The target is a blue (type 1) copper domain-containing protein from Halobacteria.

Target sequence: MTIEMERRTFVRGIGAVTVAGALAGCSGGGNGDGDGGGDTTTTSGDGGGEATASVPSEVDTYLNDNDARLYNGNAVDETGNDTVTVSVGAGEQNYAFDPAAVKISTGTTVEWAWGGDLQHNVVATDGTFESERYTSPGVNFSYTFEEAGNYTYYCTPHRQLGMHGAIIVE

Starting minibinder sequence: NYELRLILRRLREYQRQGRPMTDDELDEIVKELKKVDKGGRIWNRVSRLVARLYGYNAKELLRKMIEIFEEALQ

This is the structural model for those sequences.
């Protein structure tokens, strides 16, 4: 006896079928996700299985103006998590933050985890945080975001080469 | 290639000073080069060099940058 027609394929392991349509466009415009909070809209759409959020215009401008590597116009939505990891030294040439943009809740700790062997640091554009420079792999810097807002940052050695990121805190 | 020759002159001046460029000096050179040669051959070679040598060997970095400009601007 065979009942394989009921199972869908593993190709459907991609879970990005949610529609923020809440919106499906009728009610709010800026906020998609059945969450009526008036916050930055969560946008699903990349098929990669990760939740995404829209990016405030000042963050989008910063990341585009600095040619931020690995930025695709969206943020990864990590709201509700206590701890979030950002890779340092990501990308084909090992000088990117991955994800480039992340949305978190107040109270979340972000851990920056170095990979590769290039020297990096993490420096907030507004002076809120600044790490030392490290080459060693591992979590070398963390920061707990207690205040909502937009925090853009860069790596000093690779600032002119597109190594920029942002933490969006709601 | 006037802007590129101006950058090369600044690099040669730093070399004559006999000390490594500071991080700020290097950042200003790289920023200017990106502005005038983004996507160009000098930019592509210099950016890869900076990515590897920034923070490790500023004299070697300066010397190699000058070589790249001189080769390209013969």
């Amino acid at each position: 006896m065979t009942i394989e027609m009921e199972r869908r394929t593993f190709v459907r392991g991609i879970g990005a079928v949610t529609v923020a349509g809440a919106l499906a466009g009728c009610s709010g415009g800026g906020n998609g996700d059945g969450d009526g909070g008036g916050d930055t809209t969560t946008t699903s759409g990349d098929g990669g299985g990760e939740a995404t959020a829209s990016v405030p215009s000042e963050v989008d401008t910063y990341l585009n103006d600095n040619d931020a590597r690995l930025y695709n116009g969206n943020a990864v939505d990590e709201t509700g998590n206590d701890t979030v990891t950002v890779s340092v030294g990501a990308g084909e040439q090992n000088y990117a933050f991955d994800p480039a943009a992340v949305k978190i809740s107040t109270g979340t700790t972000v851990e920056w985890a170095w990979g590769g062997d290039l020297q990096h640091n993490v420096v907030a554009t507004d002076g809120t945080f600044e790490s030392e420079r490290y080459t060693s792999p591992g979590v070398n810097f963390s920061y707990t975001f207690e205040e909502a807002g937009n925090y853009t940052y860069y790596c000093t050695p690779h600032r002119q080469l597109g190594m920029h990121g942002a933490i969006i805190v709601e | 290639n006037y802007e590129l020759r101006l950058i090369l002159r600044r690099l040669r001046e730093y070399q004559r000073q006999g000390r490594p460029m500071t991080d700020d000096e290097l950042d200003e050179i790289v920023k200017e080069l990106k502005k005038v040669d983004k996507g160009g051959r000098i930019w592509n070679r210099v950016s890869r060099l900076v990515a590897r040598l920034y923070g490790y060997n500023a004299k070697e970095l300066l010397r190699k940058m000058i070589e790249i400009f001189e080769e390209a601007l013969q």

None of these binders was made or assayed, so every structure and every effect on binding is a prediction.

## Step 1: E32R + A58I

E32R + A58I is predicted to weaken binding greatly. In the starting binder, neither E32 in helix 2 nor A58 in helix 4 keeps steady contact with the target, yet the variant cannot be placed on it reliably. The contacts do not explain this loss. The starting design remains the parent sequence.

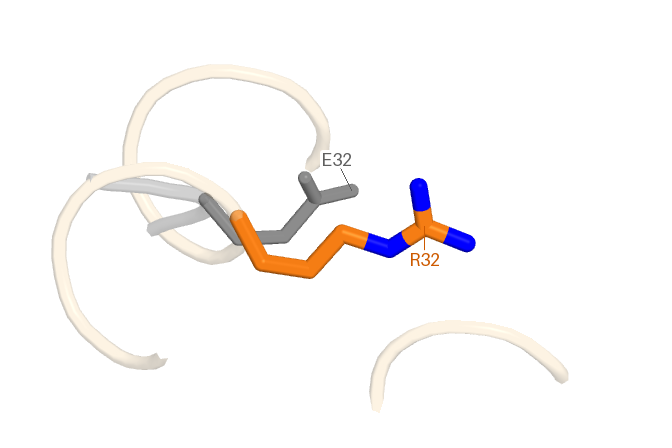
E32R, with the old side chain gray and the new one orange; target residues, blue in the close-ups, are too distant to appear here. Only one of the repeated predictions is pictured each time, with dashes for its possible hydrogen bonds; the text goes by what most predictions agree on, which may be fewer bonds.

## Step 2: S47Y + V50I

S47Y + V50I gives a much poorer predicted binder. In helix 3 of the parent sequence, S47 grazes target L161 and V50 rests against it. Both mutations add bulk, and no dependable bound arrangement emerges. Crowding around that leucine is a plausible cause, though either mutation could be responsible. Both are dropped.

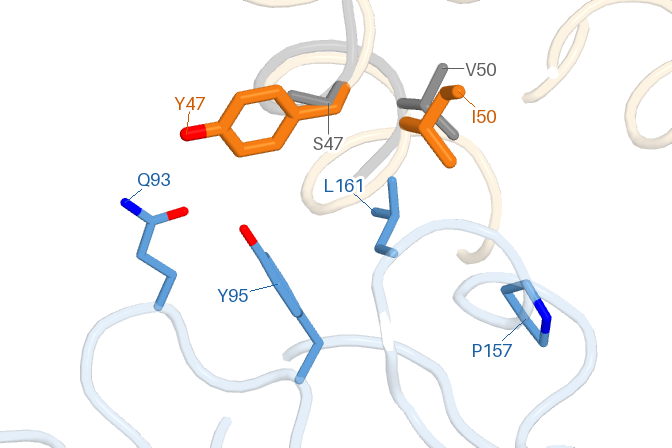
S47Y + V50I with target Q93, Y95, P157 and L161.

## Step 3: D23T + A51V

D23T + A51V is expected to reduce affinity and is not kept. Binder D23, in helix 2, forms a salt bridge with target R133, which the neutral threonine only brushes. Binder A51, in helix 3, lies against target Y95 and hydrogen-bonds through its backbone to target H158. Valine keeps both contacts and adds target L161, but the binder shifts. The lost charge pair, the branched side chain or both may be at fault.

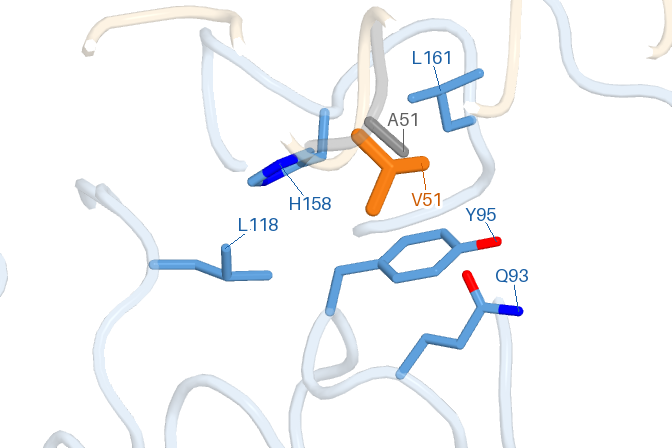
A51V near target Y95, H158 and L161, with the old binder overlaid on the new pose.

## Step 4: R48D + Y54I

R48D + Y54I, both in helix 3, brings a predicted loss, so the parent sequence stands. Binder R48 has a marginal contact with target Q93 that aspartate lacks. Isoleucine at 54 still meets target P157, as tyrosine did. Aromatic rings often stack well on proline, so that contact may be poorer, but the charge reversal at 48 could also contribute.

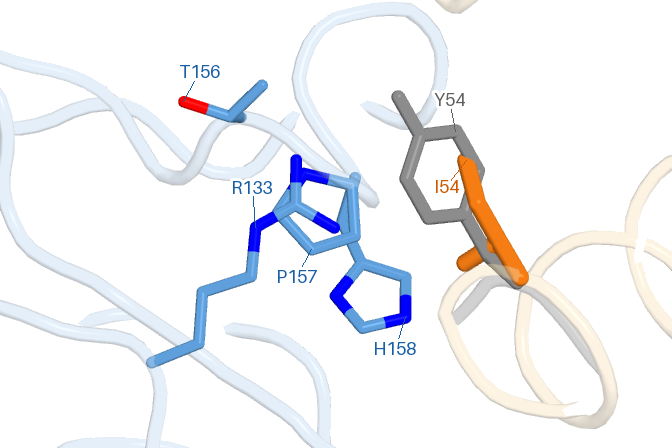
Y54I with target R133, T156, P157 and H158.

## Step 5: D23Y + V30H

D23Y + V30H is predicted to weaken binding sharply and is discarded. The variant has no trustworthy placement, so only the old helix 2 contacts offer clues. Tyrosine cannot reproduce the salt bridge from binder D23 to target R133, and histidine puts a polar ring where the small, hydrophobic V30 sat against target Q160.

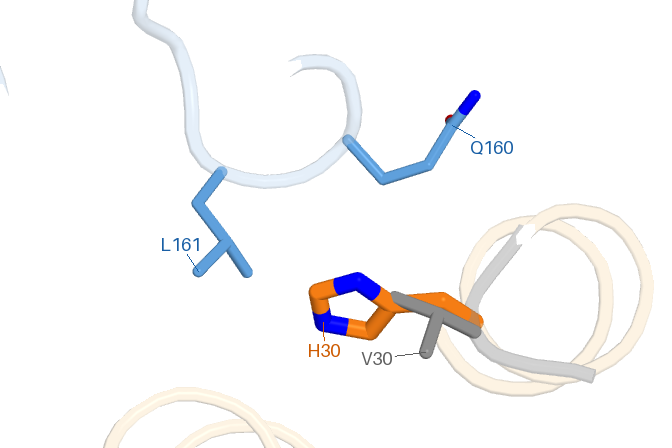
V30H beside target Q160 and L161, with the variant overlaid on the earlier pose.

## Step 6: K31L + Y56L

K31L + Y56L leaves predicted binding about the same. Binder K31, in helix 2, leans on target Q160, while leucine hardly reaches it. Binder Y56, in helix 3, hydrogen-bonds to the backbone of target D117, while leucine finds no lasting partner. Neither original contact therefore seems essential. The parent sequence is unchanged.

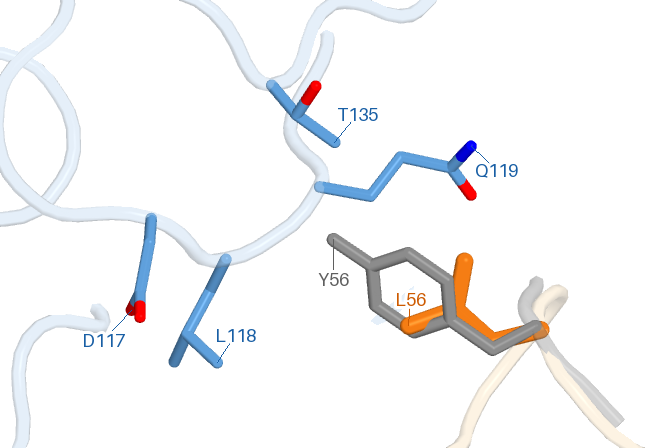
Y56L with target D117, L118, Q119 and T135.

## Step 7: A51M + R52N

A51M + R52N makes a poorer predicted binder and is set aside. Methionine retains alanine's contacts with target Y95 and H158 and extends to target Q93. Next along helix 3, asparagine skims target L118 just as arginine did. The binder moves, bringing its D23 against target T156 and its Y54 against target L118. Added contacts need not mean a better fit.

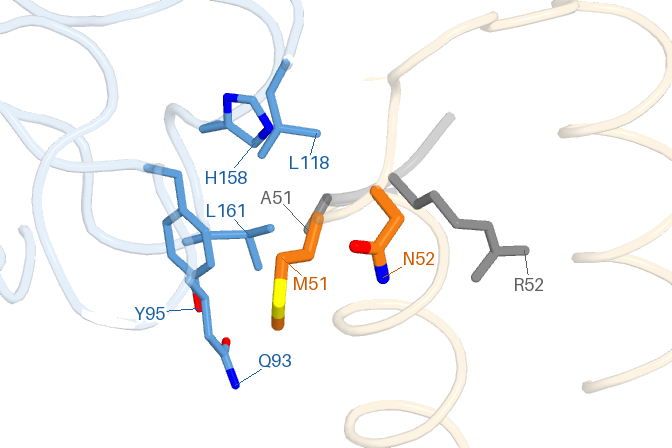
A51M + R52N near target Q93, Y95, L118 and H158, with the old binder overlaid on the new pose.

## Step 8: A51M + R52F

A51M + R52F is also expected to reduce affinity. Binder M51 makes the same contacts as in step 7, and phenylalanine now settles against target L118, a reasonable hydrophobic pairing. Methionine is common to both losses and is the natural suspect, but both variants also give up binder R52. Neither mutation is carried forward.

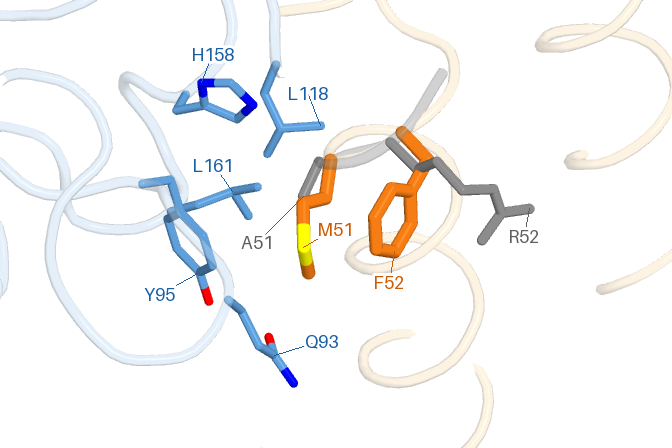
A51M + R52F with target Q93, Y95, L118 and H158.

## Step 9: A51K + R52E

A51K + R52E produces a large predicted loss, and no reliable complex is obtained. Lysine would put a long, charged side chain where alanine fits against target Y95, possibly at a cost in both space and hydration. Glutamate also reverses the charge beside target L118. The starting design is still the parent sequence.

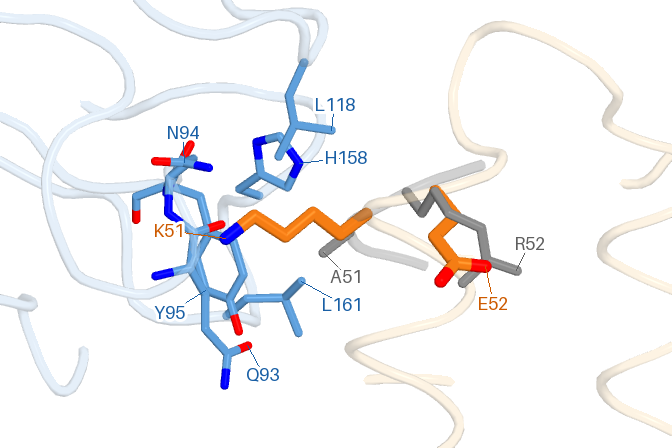
A51K + R52E near target Y95, L118 and H158, with the variant overlaid on the earlier pose.

## Step 10: L26M + V30L

L26M + V30L is predicted to strengthen binding, and this helix 2 variant becomes the parent sequence. Leucine at 30 sits against target Q160 as valine did, and its extra carbon may fill the space better. Position 26 has no steady target contact before or after, so any contribution from it is probably indirect. Elsewhere, binder D23 gains contact with target T156, while binder K34 loses its salt bridge to target D67.

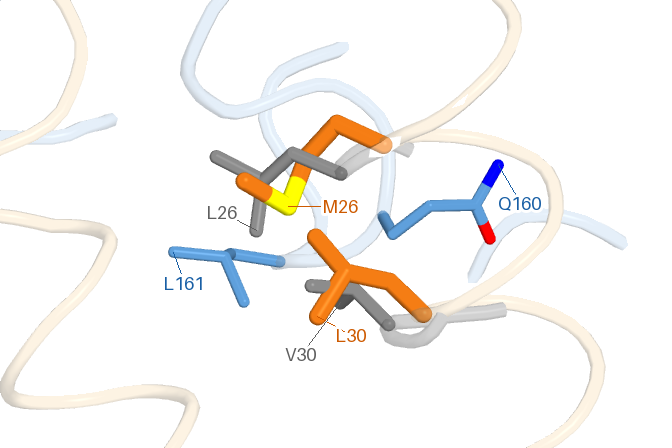
L26M + V30L with target Q160 and L161.

## Step 11: K34R + Y56F

K34R + Y56F has little effect on expected affinity and is not adopted. In helix 2, K34 hydrogen-bonds to the backbone and side chain of target Q160, and arginine trades these bonds for a salt bridge with target D67. Phenylalanine at 56 lacks tyrosine's hydroxyl and loses the bond to target D117, but stays against target Q119 and T135 and adds L118. These exchanges may cancel, or each may matter little.

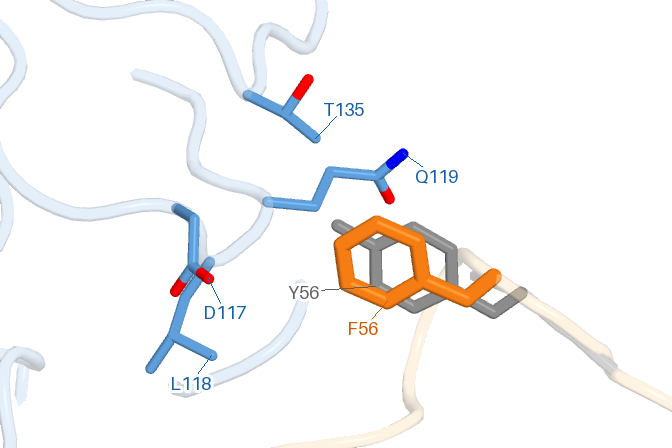
Y56F with target D117, L118, Q119 and T135.

## Step 12: E32R + Y56Q

E32R + Y56Q yields a better predicted binder, and both mutations enter the parent sequence. Position 32 remains out of steady contact. Glutamine at 56 replaces tyrosine's hydrogen bond and packing with glancing contacts to target T2, D117, L118, Q119 and T135. Meanwhile, the backbone of binder G55 gains a hydrogen bond to target Q119. Removing the ring may let this backbone approach, though the charge reversal at 32 could also help from a distance.

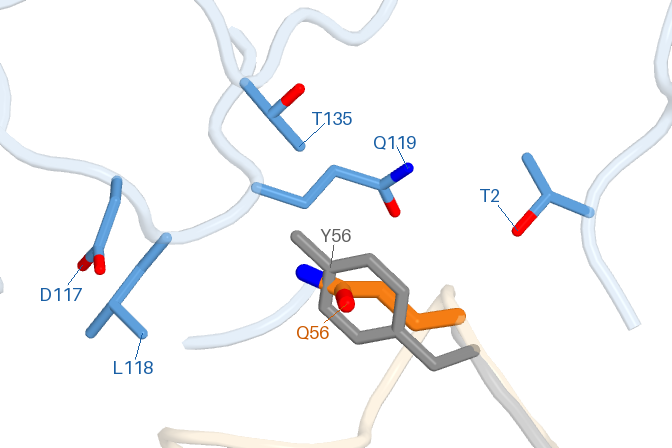
Y56Q with target T2, D117, L118, Q119 and T135.

## Step 13: Q56E + A58I

Q56E + A58I is expected to enhance affinity and is carried forward. The faint contacts of Q56 disappear, as does that of A58 with target M1, and neither new side chain engages the target steadily. Over in helix 2, binder D27 gains a salt bridge with target R159, which may underlie the gain.

The parent sequence now contains both R32 and I58, the pair that fared so badly in step 1. Their effect appears to depend on the background, which now differs at positions 26, 30 and 56.

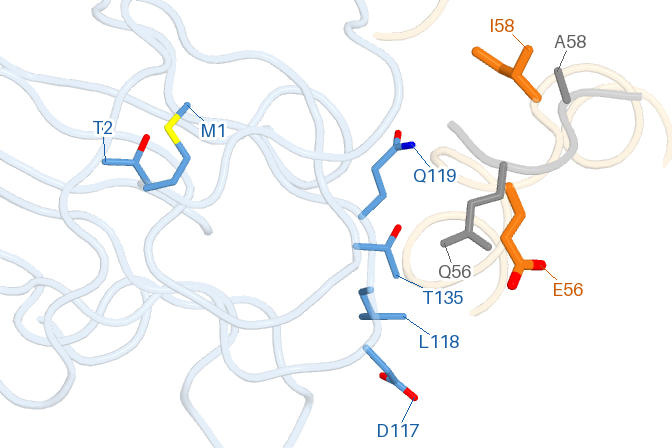
Q56E + A58I with target M1, T2, D117, L118, Q119 and T135.

## Step 14: Y14F + M26V

Y14F + M26V causes a steep predicted loss and is rejected. Neither position 14 in helix 1 nor position 26 in helix 2 holds a target contact in either design, so contacts offer no explanation. Losing a hydroxyl, or introducing the shorter and less helix-friendly valine, might disturb the binder's own fold.

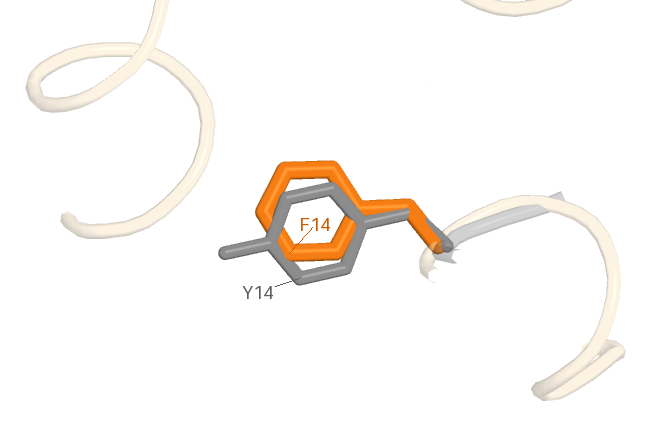
Y14F, with the old binder overlaid on the new pose and no target residue near enough to draw.

## Step 15: D23L + K31Y

D23L + K31Y is a far poorer predicted binder than the parent sequence, which is retained. Leucine lies against target R133 and T156 but cannot form aspartate's salt bridge. Tyrosine at 31 keeps contact with target Q160. The binder shifts, and its K34 regains target D67 while losing a hydrogen bond to target Q160. Together with steps 3 and 5, this suggests that the charge at 23 matters, although D23 is never mutated alone.

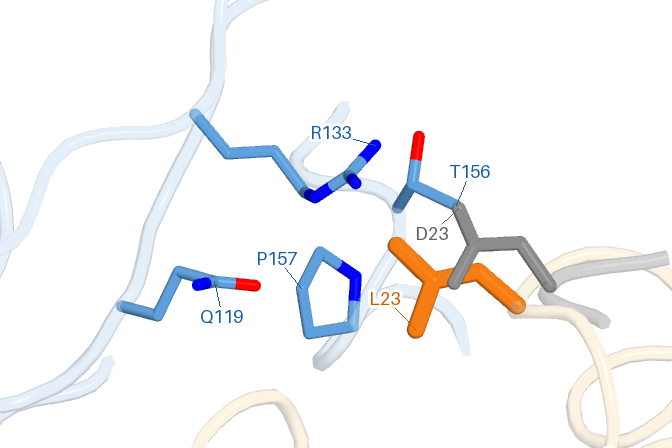
D23L near target Q119, R133, T156 and P157, with the old binder overlaid on the new pose.

## Step 16: D27Y + A51H

D27Y + A51H is expected to reduce affinity severely, and the variant's position on the target is uncertain. Binder D27 pairs with target R159 and both hydrogen-bonds to and rests on target Q160. Tyrosine removes that charge, while histidine at 51 may crowd target Y95. Either could account for the result, and neither is kept.

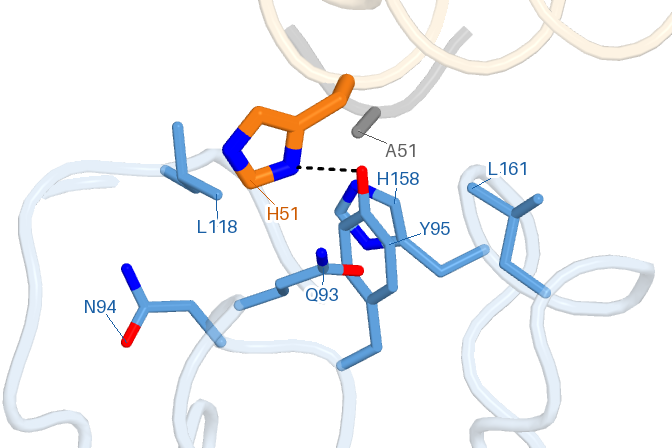
A51H with target Q93, N94, Y95, L118, H158 and L161.

## What the predictions favor

The best design is the parent sequence from step 13. It carries L26M + V30L + E32R + Y56E + A58I and is a much better predicted binder than the start, with a confidently modelled interface.

Final sequence: NYELRLILRRLREYQRQGRPMTDDEMDEILKRLKKVDKGGRIWNRVSRLVARLYGENIKELLRKMIEIFEEALQ

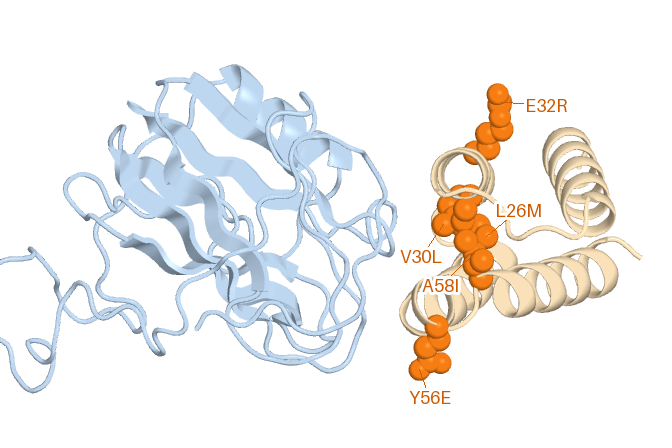
The whole final complex, with the target pale blue, the binder pale orange and side chains that differ from the start as orange spheres.

The predictions favor a binder that lays helices 2 and 3 against the target's loops. Because mutations came in pairs, preferences at single positions are inferences. On helix 2, acidic side chains at 23 and 27 suit target R133 and R159, while binder L30, K31 and K34 gather around target Q160. Leucine appears to suit 30, and 31 and 34 tolerate some change.

On helix 3, the hydrophobic W43 (never varied) and V50 cover target L161, and the aromatic Y54 meets target P157. The small A51 fits against target Y95, and the backbones of binder A51 and G55 hydrogen-bond to target H158 and Q119, respectively. Position 56 needs no ring and can be polar.

The predictions argue against removing either acid, enlarging 51, or adding bulk at 47 and 50 together. They also call for care at binder positions 14, 26, 32 and 58, where mutations accompany large predicted changes without any steady target contact.